A phenylalanine sits on a helix of streptothricin hydrolase, the bacterial target, near a strand and loops rich in acidic side chains. A 63-residue minibinder is modified against this surface, and each step applies its swaps to the incumbent, the best design so far. All structures and binding outcomes here are computed, not measured.

Target sequence: MKKALLIIDVQNDYFNNGAYPLSNANMAAKNIQGVLGKFRAEGDLVIFIKHINMKESAAFFKPETAGSEIYKAIEPIEGETVIIKHTPNSFRDTELHQFLRLQEIEELVTVGMMTQHCVDTTVRAAYDLGYSNILLYDCCATKDLVFSGETIAASIVQSTFMAALSRGFSDVMSSTEYLRKIK

Starting binder: EIYIYLLRDRSGRLYLEIIIRRGGREFSMYVRLRDDPDDAEDIFYRFHRHFRHHRFKFYYRRR

The predicted pose of the binder on its target:
Amino acid sequence: MKKALLIIDVQNDYFNNGAYPLSNANMAAKNIQGVLGKFRAEGDLVIFIKHINMKESAAFFKPETAGSEIYKAIEPIEGETVIIKHTPNSFRDTELHQFLRLQEIEELVTVGMMTQHCVDTTVRAAYDLGYSNILLYDCCATKDLVFSGETIAASIVQSTFMAALSRGFSDVMSSTEYLRKIK
Amino acid sequence: EIYIYLLRDRSGRLYLEIIIRRGGREFSMYVRLRDDPDDAEDIFYRFHRHFRHHRFKFYYRRR
Repeated sequence: MKKALLIIDVQNDYFNNGAYPLSNANMAAKNIQGVLGKFRAEGDLVIFIKHINMKESAAFFKPETAGSEIYKAIEPIEGETVIIKHTPNSFRDTELHQFLRLQEIEELVTVGMMTQHCVDTTVRAAYDLGYSNILLYDCCATKDLVFSGETIAASIVQSTFMAALSRGFSDVMSSTEYLRKIK
Repeated sequence: EIYIYLLRDRSGRLYLEIIIRRGGREFSMYVRLRDDPDDAEDIFYRFHRHFRHHRFKFYYRRR
């Protein structure tokens, strides 16, 4: 199966000194670096998704700010494509699907941020579009959520969404397991 | 309509900025380039071949 690595929203605002820091952003980025290096070494397609929030009230990922820039440790290299999105679903109102079809991609290996938001929505959309999905859980990050006055720990958010997505939408595994599997 | 710009960022890195306007909507893509004239030309021709029914405009733009 022809595959692409899809790197969702790994941008400075999610890291230390950003406007919206996540619990495991640094560890996720480190694990992404390993997978990214493998895709580059094999000449496999890598696609970066960059979120830009166009609302004037935006708290993060604002246009033309350092916070919206892709995190330096995983920045694109020559020949790699960046697709801009303005909604959580990476396919909605973007050229992602058309680009993947032109490249004859059948399998998406998905990493990025946030687990319960852009990652979740994109993986479900990819499933609906007919892609085979692999989601690398240790390459994703999120934060504590609050609902009805109760805090839901980032680790619980992570585990819950990975469990849900593994039920018919995606294969879910660690980056280490994935790298062993592709030999 | 497809617009292709040659874009250099603040660090001096080159990109092709590809803007696709269709049905009143706009889609943006970037392709990272080497600092190599042949690379930019080769990428331009690949996009021209894939989108041959669209008008192409090539601009230099600094960010």

## Step 1: S28T and D39S

Q: Is predicted binding lost with S28T and D39S?

A: No, it's gained, and both swaps carry forward. The starting design has no reliable placement on the target. Now Thr28, on the binder's third strand, lies against target Ile84 and hydrogen-bonds with it backbone to backbone. Ser39, on the binder's helix, grazes target Glu78. Threonine suits strands, and losing aspartate may ease repulsion from Glu78, but their effects can't be separated.

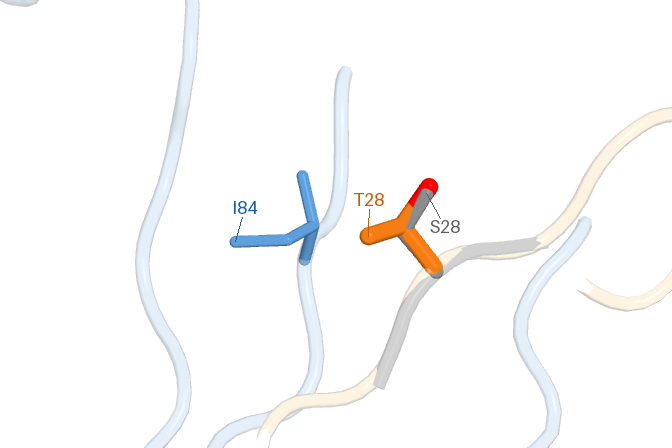
S28T beside target Ile84, with the old side chain gray, the new one orange and target residues blue. Only one of the repeated predictions is pictured each time, with dashes for its possible hydrogen bonds; a bond that most other predictions lack is treated as absent in the text.

## Step 2: M29F

Q: Is the M29F variant worth pursuing for binding?

A: No, it's predicted to bind worse, so the incumbent stays. Met29, on the third strand, nestles against target Ile83, Glu95 and Phe99. With phenylalanine, the binder's placement becomes uncertain. A rigid ring may not fit where a flexible chain does.

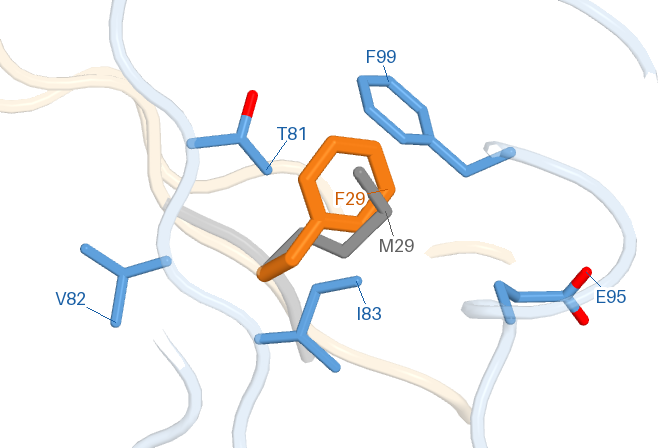
M29F with target Thr81, Val82, Ile83, Glu95 and Phe99.

## Step 3: R13T and R22I

Q: What is the expected affinity change for R13T with R22I?

A: A large decrease, and both swaps are dropped. On the binder's second strand, Arg13 forms salt bridges with target Glu69 and Glu75, and Arg22 with target Glu95. The variant has no dependable binding position. Losing charge pairs is a likely cause, though either swap could be responsible.

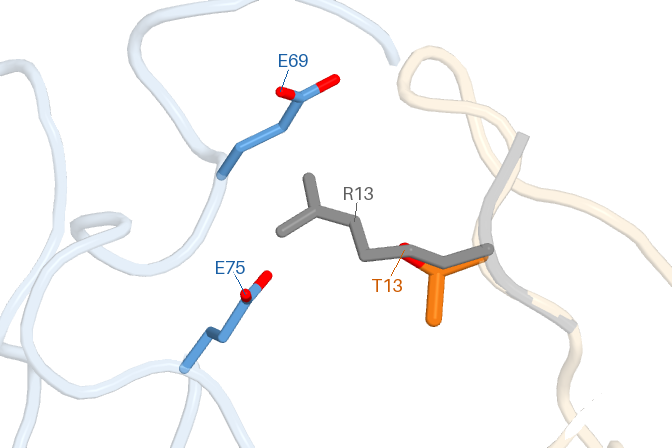
R13T with target Glu69 and Glu75.

## Step 4: F27Y and V31A

Q: Is predicted binding worse or better with F27Y and V31A?

A: Much worse, so neither is kept. On the third strand, Phe27 rests against target Asp93, Thr94 and Glu95, and Val31 against target Gly79. The variant cannot be placed reliably. The added hydroxyl may be awkward, or alanine may be too small and too poor a strand former.

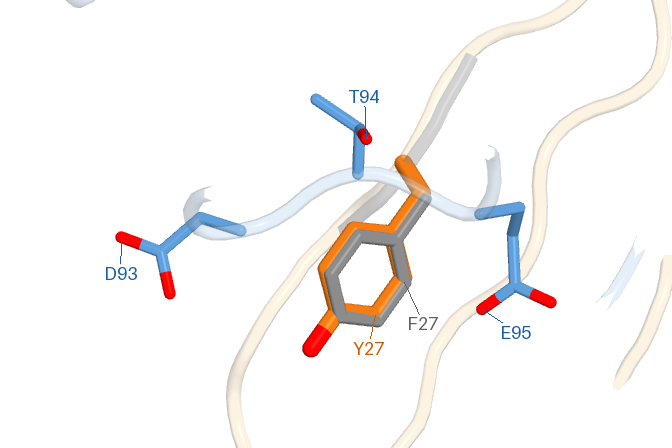
F27Y with target Asp93, Thr94 and Glu95.

## Step 5: R25L

Q: Is predicted binding lost with R25L?

A: No, it's roughly preserved, and the incumbent stays. Arg25, on the third strand, forms a salt bridge with target Asp93, which leucine merely brushes. Binder Arg32 also loses its hydrogen bond to target Pro76's backbone. The Asp93 bridge appears dispensable.

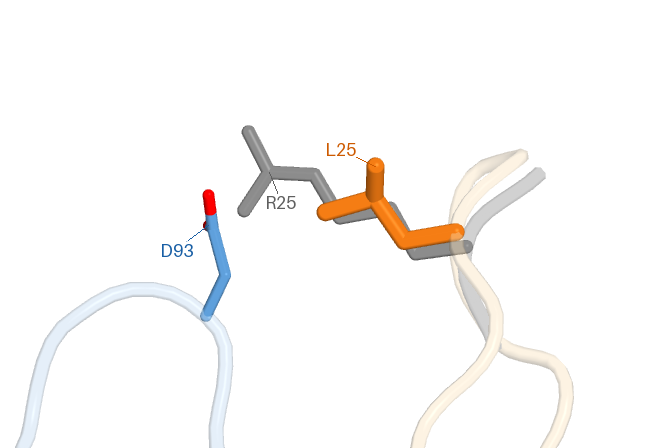
R25L with target Asp93.

## Step 6: T28F

Q: Is the T28F variant worth pursuing for binding?

A: Not for binding, which is predicted to be about the same, so Thr28 stays. Phenylalanine retains both the backbone hydrogen bond and the close contact with target Ile84. There seems to be room for a ring, but no reward.

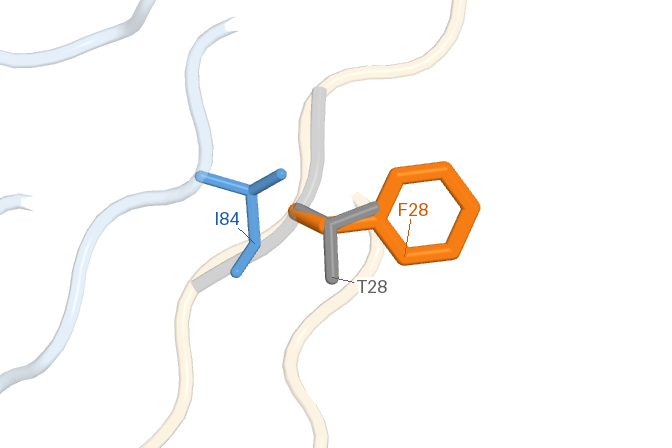
T28F with target Ile84.

## Step 7: R13E and R34M

Q: What is the expected affinity change for R13E with R34M?

A: A steep decrease, and the pair is discarded. Binder Arg13 pairs with target Glu69 and Glu75, despite lying near target Lys72. Arg34, in a binder loop, leans on target Glu78 and forms a salt bridge with it. The variant has no convincing placement. Reversing one charge and erasing another probably suits these acidic loops poorly, though neither swap is isolated.

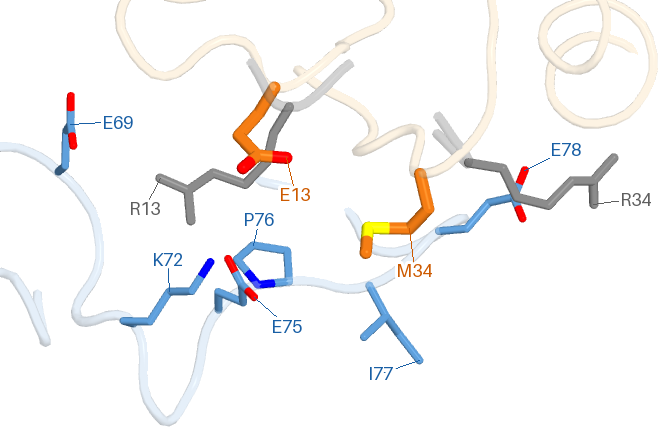
R13E and R34M with target Glu69, Lys72, Glu75, Pro76, Ile77 and Glu78.

## Step 8: R10V

Q: Is predicted binding worse or better with R10V?

A: Better, making this the new incumbent. Arg10, in a binder loop, hydrogen-bonds to target Glu64's backbone. Valine instead tucks against target Glu64, Thr65 and Ala66, while its backbone hydrogen-bonds to target Glu69. A compact side chain may let the loop sit closer, even among acidic neighbours.

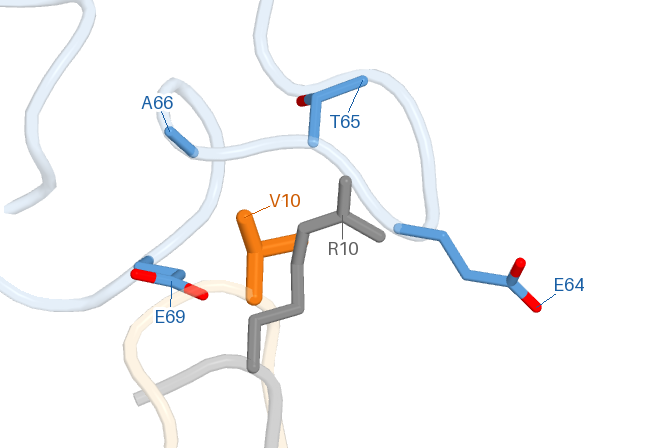
R10V with target Glu64, Thr65, Ala66 and Glu69.

## Step 9: T28R

Q: Is predicted binding lost with T28R?

A: Yes, it declines, and Thr28 remains. Arginine only skims target Ile83 and Ile84, giving up threonine's snug contact and backbone bond with Ile84. Binder Val10 also leaves target Thr65. New contacts from binder Phe47 and His50 to target Phe99 and Gln103, respectively, don't compensate. Since phenylalanine is tolerated, charge seems a likelier problem than bulk.

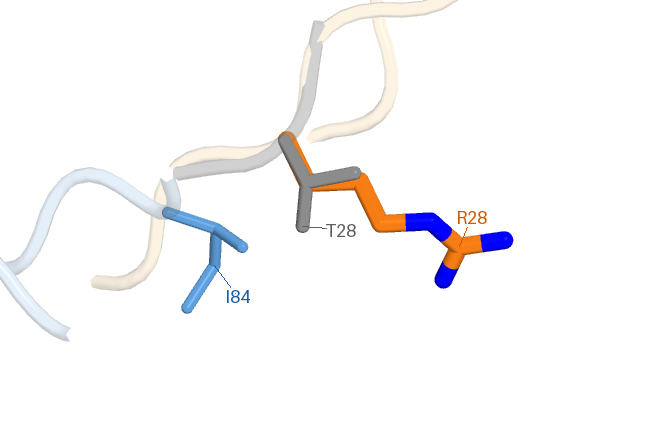
T28R with target Ile84.

## Step 10: Y30D

Q: Is the Y30D variant worth pursuing for binding?

A: No, it's predicted to bind far worse and is set aside. Tyr30, on the third strand, shares a backbone hydrogen bond with target Val82 and covers Val82 and Ile84. With aspartate, no trustworthy complex emerges. A short, charged residue that disfavors strands is probably a poor partner for this hydrophobic patch.

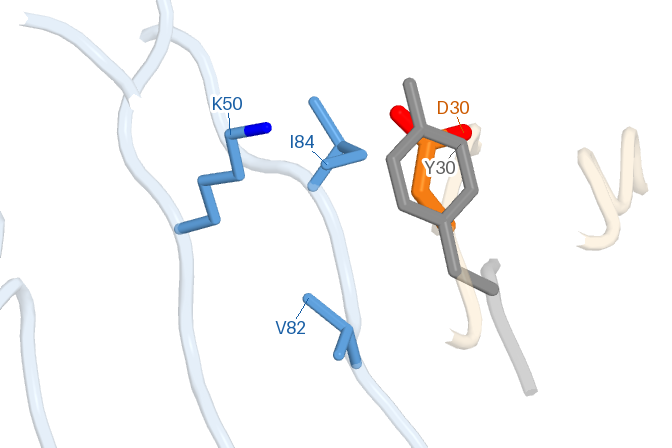
Y30D laid onto the earlier design's pose, with the target's Lys50, Val82 and Ile84.

## Step 11: R34K, H50L and F51Y

Q: What is the expected affinity change for R34K, H50L and F51Y together?

A: An increase, and all three carry forward. Binder Lys34 keeps arginine's contact and salt bridge with target Glu78. On the binder's helix, His50 and Phe51 have no consistent target contact. Leu50 now meets target Phe99, Leu102 and Gln103, while Tyr51 lies against target Glu95 and Leu102 and hydrogen-bonds to Glu95.

Elsewhere, binder Met29 gains contact with target Thr81 and Ile83, and binder Thr28 loses its hold on Ile84. The new helix contacts plausibly explain the gain, but no single swap can claim it.

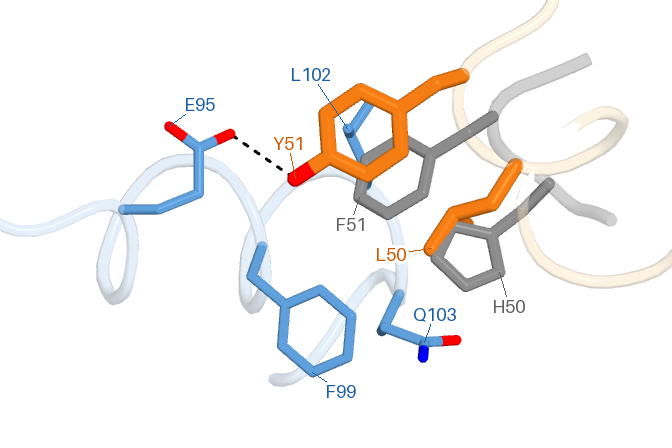
F51Y and H50L with target Glu95, Phe99, Leu102 and Gln103.

## Step 12: Y51M

Q: Is predicted binding worse or better with Y51M?

A: Far worse, so Tyr51 stays. Methionine still touches target Leu102 but loses tyrosine's contact and hydrogen bond with target Glu95. Binder Met29 and Ile43 also leave target Thr81 and Gly79, respectively, although Thr28 regains Ile84. The hydroxyl-bearing ring appears to help anchor the binder's helix.

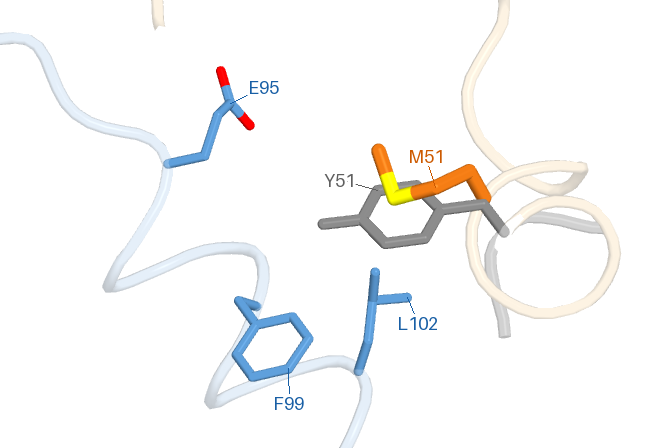
Y51M with target Glu95, Phe99 and Leu102.

## Step 13: R13K

Q: Is predicted binding lost with R13K?

A: No, it's about unchanged, and Arg13 is retained. Lysine keeps the salt bridge to target Glu75 but not the one to target Glu69. A positive charge that reaches Glu75 may be enough.

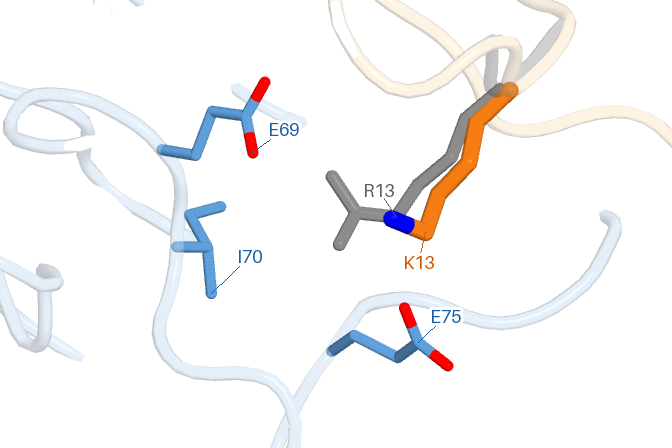
R13K with target Glu69, Ile70 and Glu75.

## Step 14: E1M and Y30L

Q: Is the variant with E1M and Y30L worth pursuing for binding?

A: Yes, it's predicted to bind better and becomes the incumbent. Binder position 1, on the first strand, has no lasting target contact either way. Leu30 keeps the backbone bond to target Val82 and touches both Val82 and Ile84, whereas the incumbent's tyrosine rests only on Ile84. Binder Thr28 recovers its backbone bond with Ile84, while Met29 loses target Thr81 and Ile83. Leucine may fit this hydrophobic strand more neatly, though E1M could contribute indirectly.

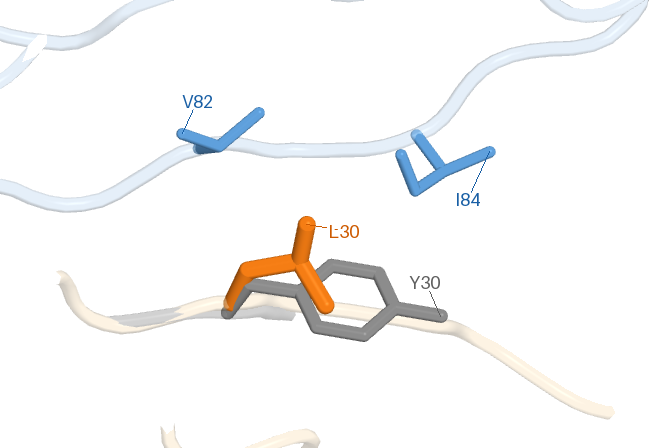
Y30L with target Val82 and Ile84.

## Step 15: I43Q

Q: What is the expected affinity change for the I43Q variant?

A: An increase, so the swap is kept. Ile43, on the binder's helix, makes only glancing contact with target Glu78 and Gly79. Glutamine settles against Gly79, and binder Ser39 gains a hydrogen bond to Glu78. A longer, polar side chain may better suit this exposed stretch.

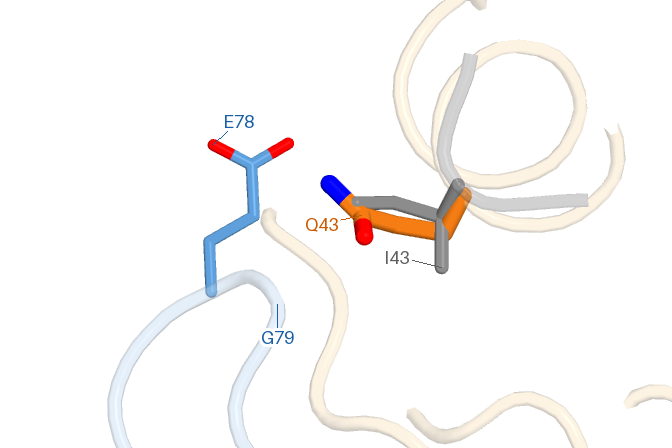
I43Q with target Glu78 and Gly79.

## What the target wants

The design from step 15 is the best overall, with a confidently modelled interface and far better predicted binding than the start.

Final binder: MIYIYLLRDVSGRLYLEIIIRRGGREFTMLVRLKDDPDSAEDQFYRFHRLYRHHRFKFYYRRR

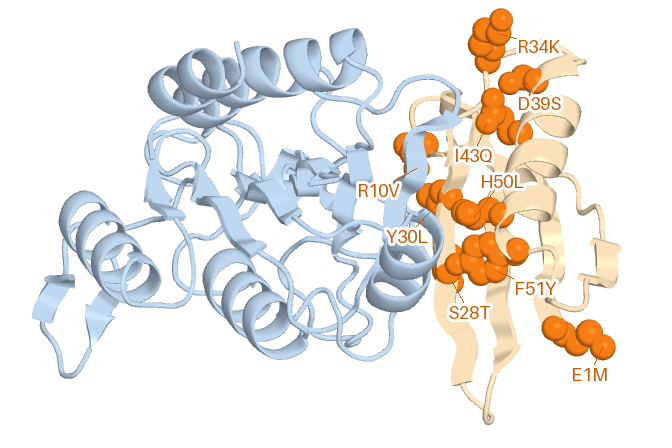
The final complex, with the target pale blue, the binder pale orange and side chains that differ from the start as orange spheres.

The predictions favor a binder strand that pairs with the target's backbone, joining binder positions 28, 30 and 32 to target Ile84, Val82 and Gly79–Glu80, respectively. Threonine or phenylalanine serves at 28, flexible methionine at 29 and a hydrophobic residue such as leucine at 30.

On the binder's helix, they favor Leu50 against target Phe99 and Leu102, Tyr51 reaching target Glu95, and Gln43 beside target Gly79. Compact Val10 suits the target loop around Thr65.

The acidic surroundings appear to welcome positive charge: arginine or lysine at binder 13 for target Glu75 and at 34 for Glu78, with Arg22 facing Glu95 and Arg32 facing Glu75. Arg25's bridge to target Asp93 seems optional.

The predictions argue against arginine at binder 28, phenylalanine at 29, aspartate at 30 and methionine at 51. They also discourage stripping the positive charge from 13 together with 22 or 34, and combining F27Y with V31A.